Side-chain substitutions in a minibinder designed against a receiver domain

The target was a response regulator receiver domain-containing protein from Acetobacteraceae, and the binder was a three-helix design of 63 residues. All structures and binding outcomes described here were computed, and none was measured experimentally.

Target sequence: MTGAEESCDVVVLEDDELVRDVLTDIIEDEGFAVCPAATADDALAQLDAHRCCSLLLTDIDLGPGPDGFETARVAQERHPALPVIYLTGRPGHANDRRFGPKERFLAKPFRTRELIDAMRSLGVVPQGA

Starting binder sequence: DPEFEKFETAFNISLANENLRLQIKVLKKLYEGAVKKGKYFKEFKKLLDRFEKAAKELKKRSQ

Here is the predicted structure of the unmutated complex.
């Protein structure tokens, strides 16, 4: 997909196809344009290609390679205004890390309201709204 | 079982978000894998029971 075709509000980084599809559908149902990514490298490429993207949503545990924390660090180095929401199945990840003002955490499973509230708190809204 | 854990994770997210379409998607994938491989029948029934409860609650609230 070339960067000339679609807007992207949210890059969703999740290594499991089924979980990624579920996340994408939930977020698209709320009016956001989603760019799904299976790997850290793909997520970073998507963010570079879609400069209007306003959020990285990433699982912390991504299998082999960089985890969600490392991916977000690189993403925010390249895009300093980019907020990040981390998805965690292990609440201890949140306890071990100092939160920046552009970072939020959500425990899996989360409700749509919790996700939308986190996004609103970061100033993230659908661009077509 | 790592394979089932991925199905359960996807299902739990879809359940928490009251998204029946996604719950059905997860159930269909589990059914295809489990029935063709001869395993996960108990797990499929467990998720199906949870789906039926969630669907009943959503129908009640939409009336």
């Amino acid at each position: 997909m070339t960067g000339a075709e679609e807007s992207c509000d949210v890059v969703v980084l999740e290594d499991d196809e089924l979980v990624r599809d579920v996340l994408t559908d939930i977020i698209e149902d709320e009016g956001f344009a989603v760019c799904p990514a299976a790997t850290a490298d793909d997520a970073l490429a998507q963010l570079d290609a879609h400069r209007c993207c306003s959020l990285l949503l990433t699982d912390i545990d991504l299998g082999p390679g960089p985890d969600g924390f490392e991916t977000a660090r690189v993403a925010q180095e390249r895009h300093p205004a980019l907020p990040v929401i981390y998805l965690t199945g292990r609440p201890g990840h949140a306890n071990d890390r100092r939160f920046g003002p552009k970072e939020r955490f959500l425990a899996k499973p989360f409700r749509t309201r919790e996700l939308i509230d986190a996004m609103r708190s970061l100033g993230v809204v659908p661009q077509g709204a | 079982d790592p394979e089932f854990e991925k199905f359960e994770t996807a299902f739990n997210i879809s359940l928490a978000n009251e998204n029946l379409r996604l719950q059905i998607k997860v159930l269909k994938k589990l059914y295809e894998g489990a029935v063709k491989k001869g395993k996960y029948f108990k797990e499929f029934k467990k998720l199906l029971d949870r789906f039926e409860k969630a669907a009943k609650e959503l129908k009640k609230r939409s009336q």

The site on the target combined a helical surface, nonpolar at L18, V19, V22, L23 and I26 and acidic at D21, D25 and D29, with the segment from K108 to T112. The acidic E14, D16 and D59 lay at one end. The binder faced this site with its first two helices. Each variant was made from the best design so far, termed the baseline, and compared with it.

The first variant changed K to R at position 6, where the lysine had rested against target D16. The predicted outcome was a loss of binding, and no reliable complex emerged. Since the charge was preserved, the size or shape of arginine may have been at fault.

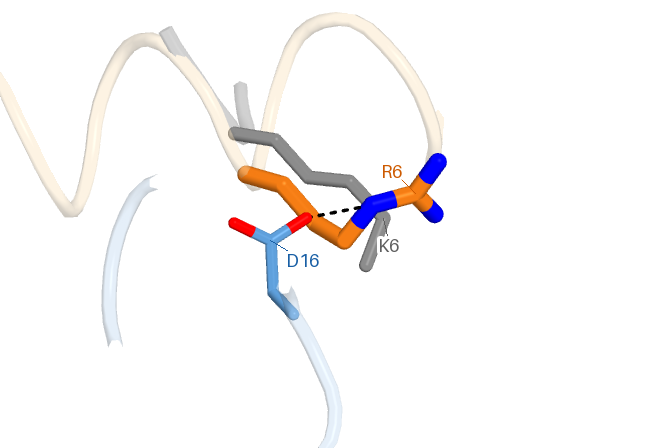
K to R at position 6 beside target D16, with the old side chain gray, the new one orange and target residues blue. Each close-up shows one of several predicted models, with close polar atoms joined by dashes; only those that persist from model to model count as bonds in the text.

The substitution T to E at position 9 replaced a threonine touching target V19. In the model the change seemed to help, and it entered the baseline. The glutamate kept that contact and formed a salt bridge with target K108, which apparently outweighed its proximity to the like charges of target E14 and D59.

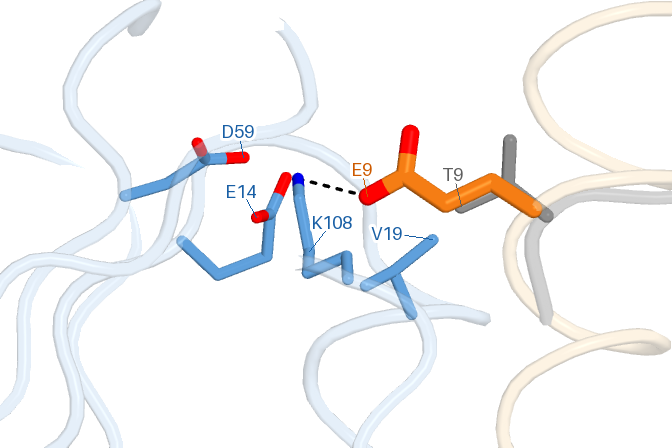
T to E at position 9, with target E14, V19, D59 and K108.

The next variant combined A to L at position 10, I to F at position 13 and L to M at position 22. The original residues had contacted target L18 and V19, target V22, P109 and F110, and target D25 and I26, respectively. The predicted interaction suffered greatly, leaving no dependable binding geometry. Larger side chains at 10 and 13 may have crowded the interface, although neither was tested alone.

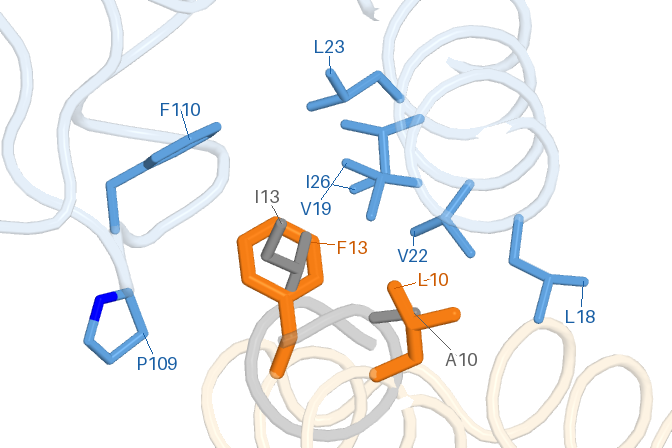
A to L at position 10 and I to F at position 13, among target L18, V19, V22 and P109.

Changing N to V at position 12 removed an asparagine lying against target P109. This rendered the binder far less potent in the prediction, and it could not be placed with confidence. Valine branches close to the backbone and suits helices poorly, but that single contact did not explain so large an effect.

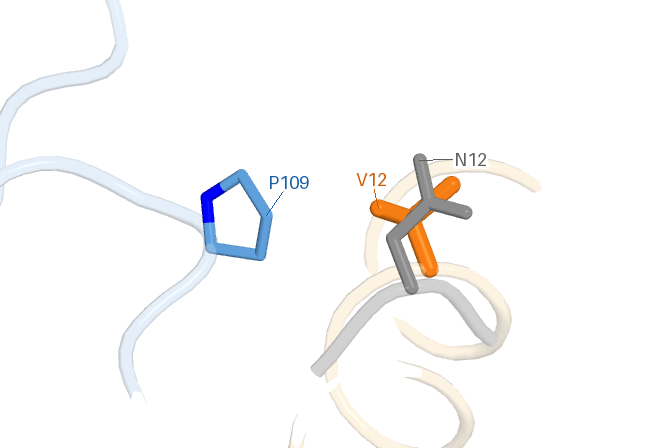
N to V at position 12, beside target P109.

I to L at position 13 was then paired with N to Q at position 17. The isoleucine had touched target V22, P109 and F110, while the asparagine had hydrogen-bonded to target T112 and the backbone of F110 and T112. Predicted affinity was raised, and both were carried forward. L13 additionally reached target L23, and Q17 kept the hydrogen bonds while contacting target I26. The pair probably fitted the nonpolar surface better without sacrificing the polar anchor.

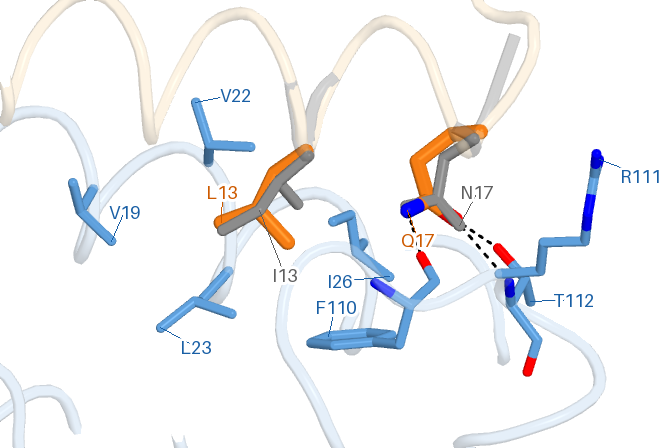
I to L at position 13 and N to Q at position 17, with target V22, L23, I26, F110 and T112.

Another pair comprised K to F at position 25, where the lysine had formed a salt bridge with target D25, and F to Y at position 51, which had no stable target contact. The computed outcome was a large loss of binding, without a credible bound arrangement. Either the altered interface or a new hydroxyl disturbing the binder's own fold could have contributed.

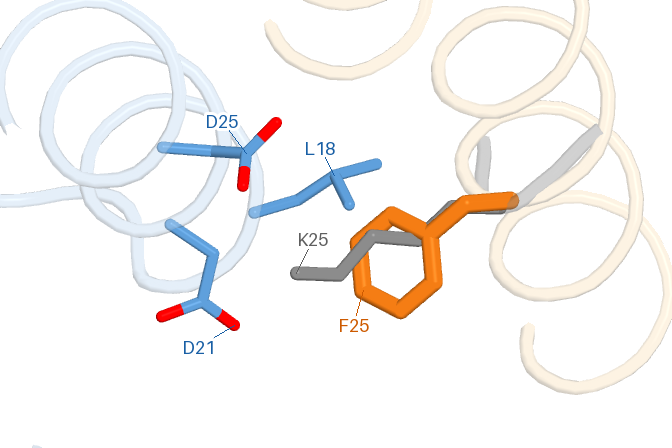
K to F at position 25, with target L18, D21 and D25.

L to A at position 15, G to V at position 33 and K to E at position 45 all involved residues without lasting target contact. Together they seemed to help predicted binding and were retained. The new residues also stayed clear of the target, and binder K6 moved near the like charge of target K108, so the contacts did not explain the gain. Replacing a helical glycine may have steadied the fold.

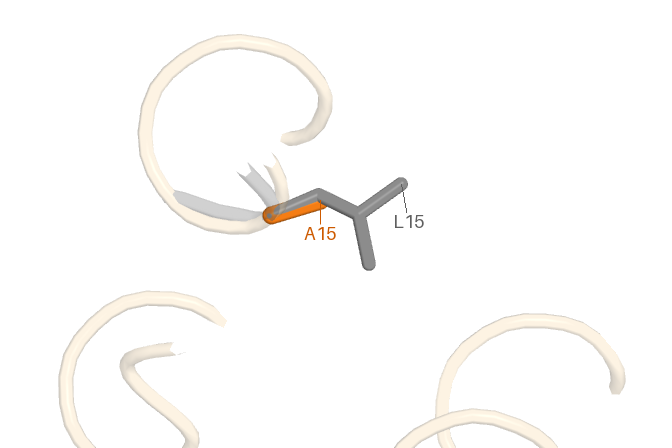
L to A at position 15, with no target residue close enough to be drawn.

Q to M at position 23 likewise altered a residue off the interface. The modelled interaction was essentially unaffected, and the baseline was kept. Methionine made no steady contact either. Binder K6 lost its salt bridges with target D15 and D59 but also moved away from target K108, with no evident net cost.

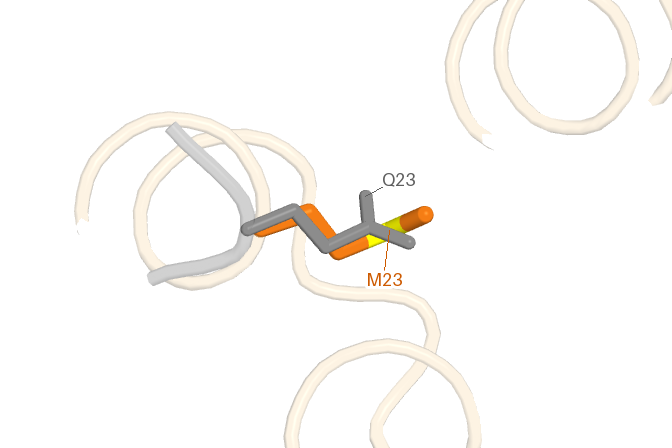
Q to M at position 23, with no target residue within drawing range.

The following variant carried N to L at position 12, A to K at position 16 and L to I at position 22. The asparagine had met target P109, the alanine had grazed target P109, F110 and R111, and the leucine had touched target D25. These substitutions rendered the binder much less potent in the model. Although I22 added contacts with target V22 and I26, L12 only brushed target P109, and K16 pressed against that loop near the positive R111. Charge repulsion and the loss of N12 were both plausible causes.

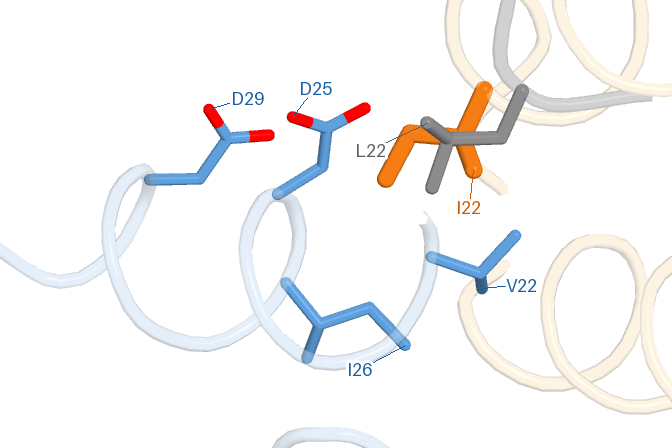
L to I at position 22, with target V22, D25, I26 and D29.

Q to L at position 17 and R to Q at position 21 altered, respectively, the hydrogen-bonding partner of target F110 and T112 and the salt-bridge partner of target D25 and D29. Predicted affinity was sharply lowered, and no trustworthy complex was obtained. A leucine side chain cannot hydrogen-bond and glutamine lacks charge, so both polar anchors were presumably weakened at once.

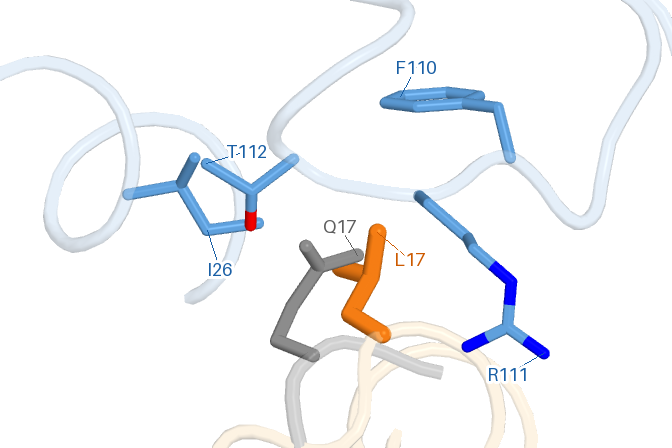
Q to L at position 17, with target I26, F110, R111 and T112.

Next came E to P at position 9, A to L at position 16 and R to L at position 21. The glutamate had paired with target K108, the alanine had skimmed the target loop at P109, and the arginine had paired with target D25 and D29. The predicted outcome was a severe loss of binding, with the placement left uncertain. Those salt bridges were no longer possible, and proline probably also distorted the first helix.

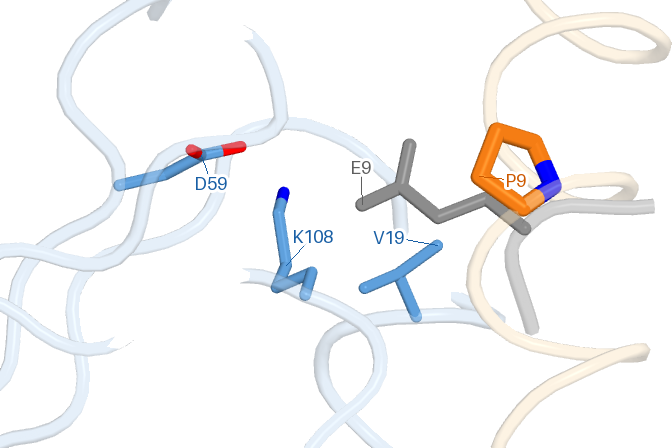
E to P at position 9, overlaid on the baseline pose, with target V19, D59 and K108.

A further variant joined A to V at position 10, N to D at position 12 and L to P at position 22, whose original residues had touched target L18 and V19, target P109, and target D25, in that order. The combination seemed to hurt badly in the prediction, which settled on no convincing complex. Proline in the second helix was a likely liability, though the other substitutions could not be excluded.

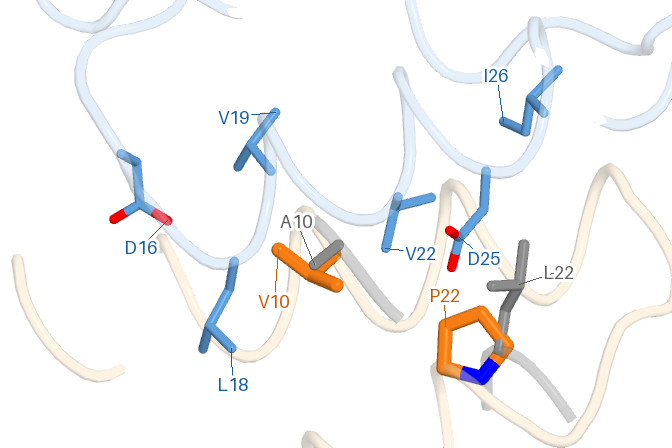
A to V at position 10 and L to P at position 22, with target L18, V19, D25 and I26.

K to F at position 6 was tested with A to V at position 10 and K to F at position 29. Binder K6 had formed salt bridges with target E14, D15 and D59, while A10 had contacted target L18 and V19, and K29 target L18. The computed interaction suffered heavily, and no reliable binding mode remained. Phenylalanine was probably ill suited to the acidic cluster, and position 10 may again have lacked room.

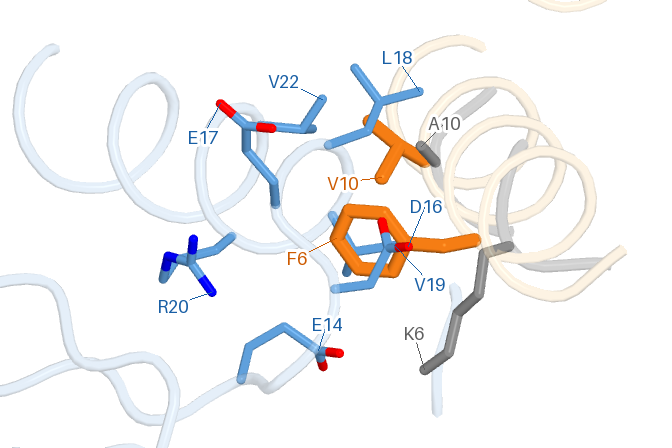
K to F at position 6 and A to V at position 10, overlaid on the baseline pose, with target E14, D16, L18 and V19.

L to I at position 13 and Q to N at position 17 restored the starting residues, alongside Y to F at position 31, away from the target. The leucine had touched target L23, P109 and F110, and the glutamine had contacted target I26 besides making its hydrogen bonds. The variant was predicted to be less potent. The hydrogen bonds survived, but the contacts with target L23 and I26 disappeared, supporting the inference that this nonpolar reach mattered.

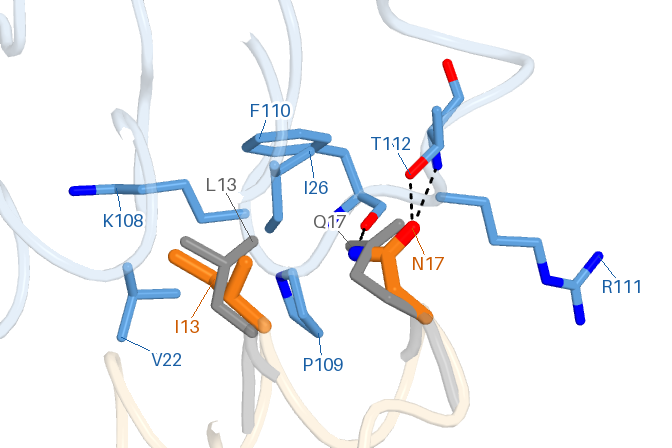
L to I at position 13 and Q to N at position 17, with target V22, I26, P109, F110 and T112.

F to A at position 7, E to Q at position 9 and K to N at position 25 replaced partners of target L18, K108 and D25, respectively. Predicted affinity was greatly lowered, with no well-defined complex. Losing the aromatic cover on target L18 and the charge facing target K108 offered a likely explanation, although the contributions were not separated.

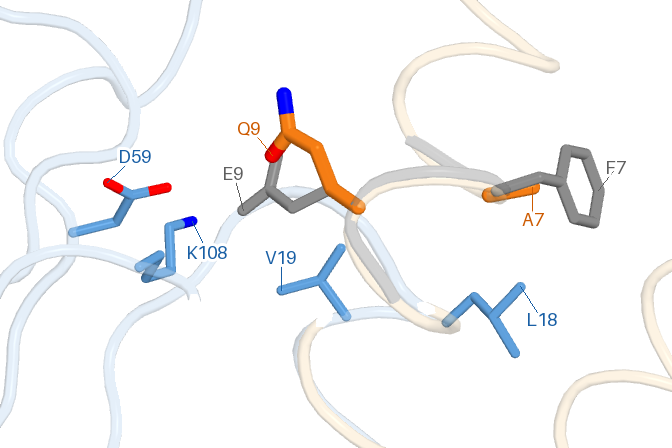
F to A at position 7 and E to Q at position 9, with target L18, V19, D59 and K108.

K to F at position 25 was tried again, now with S to A at positions 14 and 62. The lysine had paired with target D25, S14 had grazed target V22, and S62 had made no stable contact. The predicted outcome was a gain in binding, and all three were adopted. F25 lay against target L18 and D21, while the alanines added no contacts. Aromatic packing may have compensated for the salt bridge, and alanine may have stabilized the helices. The earlier loss with F25 could therefore have reflected Y51 or the different background.

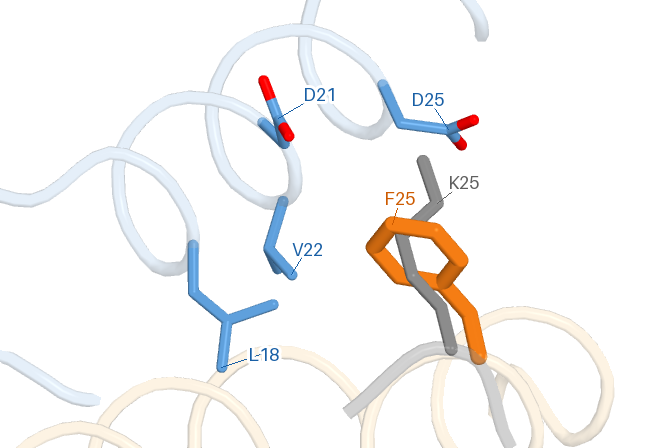
K to F at position 25, shown with target L18, D21, V22 and D25.

Q to M at position 23, K to I at position 28 and A to T at position 54 changed residues that had no persistent target contact. They seemed to do little to predicted binding and were not retained. The replacements also remained off the interface, consistent with the neutral result.

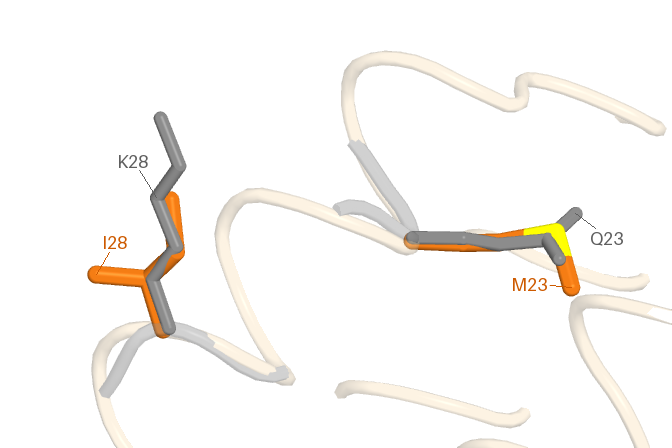
Q to M at position 23 and K to I at position 28, with no target residue near enough to be drawn.

The best design overall carried E9, L13, A14, A15, Q17, F25, V33, E45 and A62 as its substitutions. It was predicted to bind far better than the starting design, and its interface was modelled with confidence.

Final binder sequence: DPEFEKFEEAFNLAAAQENLRLQIFVLKKLYEVAVKKGKYFKEFEKLLDRFEKAAKELKKRAQ

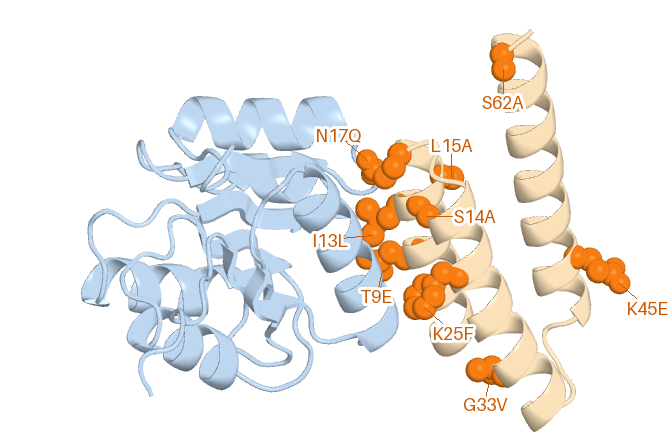
The final complex, with the target pale blue, the binder pale orange and side chains differing from the start as orange spheres.

The predictions favored a nonpolar center bordered by matched polar groups. Binder F7, A10, F25, V26 and K29 surrounded target L18, with a small side chain apparently needed at position 10. L13 reached target L23, P109 and F110, and L22 covered target V22 and I26. At the margins, the preferred residues were lysine at 6 facing target E14, glutamate at 9 for target K108, asparagine at 12 against target P109, glutamine at 17 hydrogen-bonding to target F110 and T112, and arginine at 21 for target D25 and D29.

Arginine at 6 and valine at 12 were each disfavored alone. On the weaker evidence of combined substitutions, the predictions also argued against bulk at 10 or 16, positive charge beside target R111, prolines in the contacting helices, and removal of the polar anchors at 9, 17 and 21.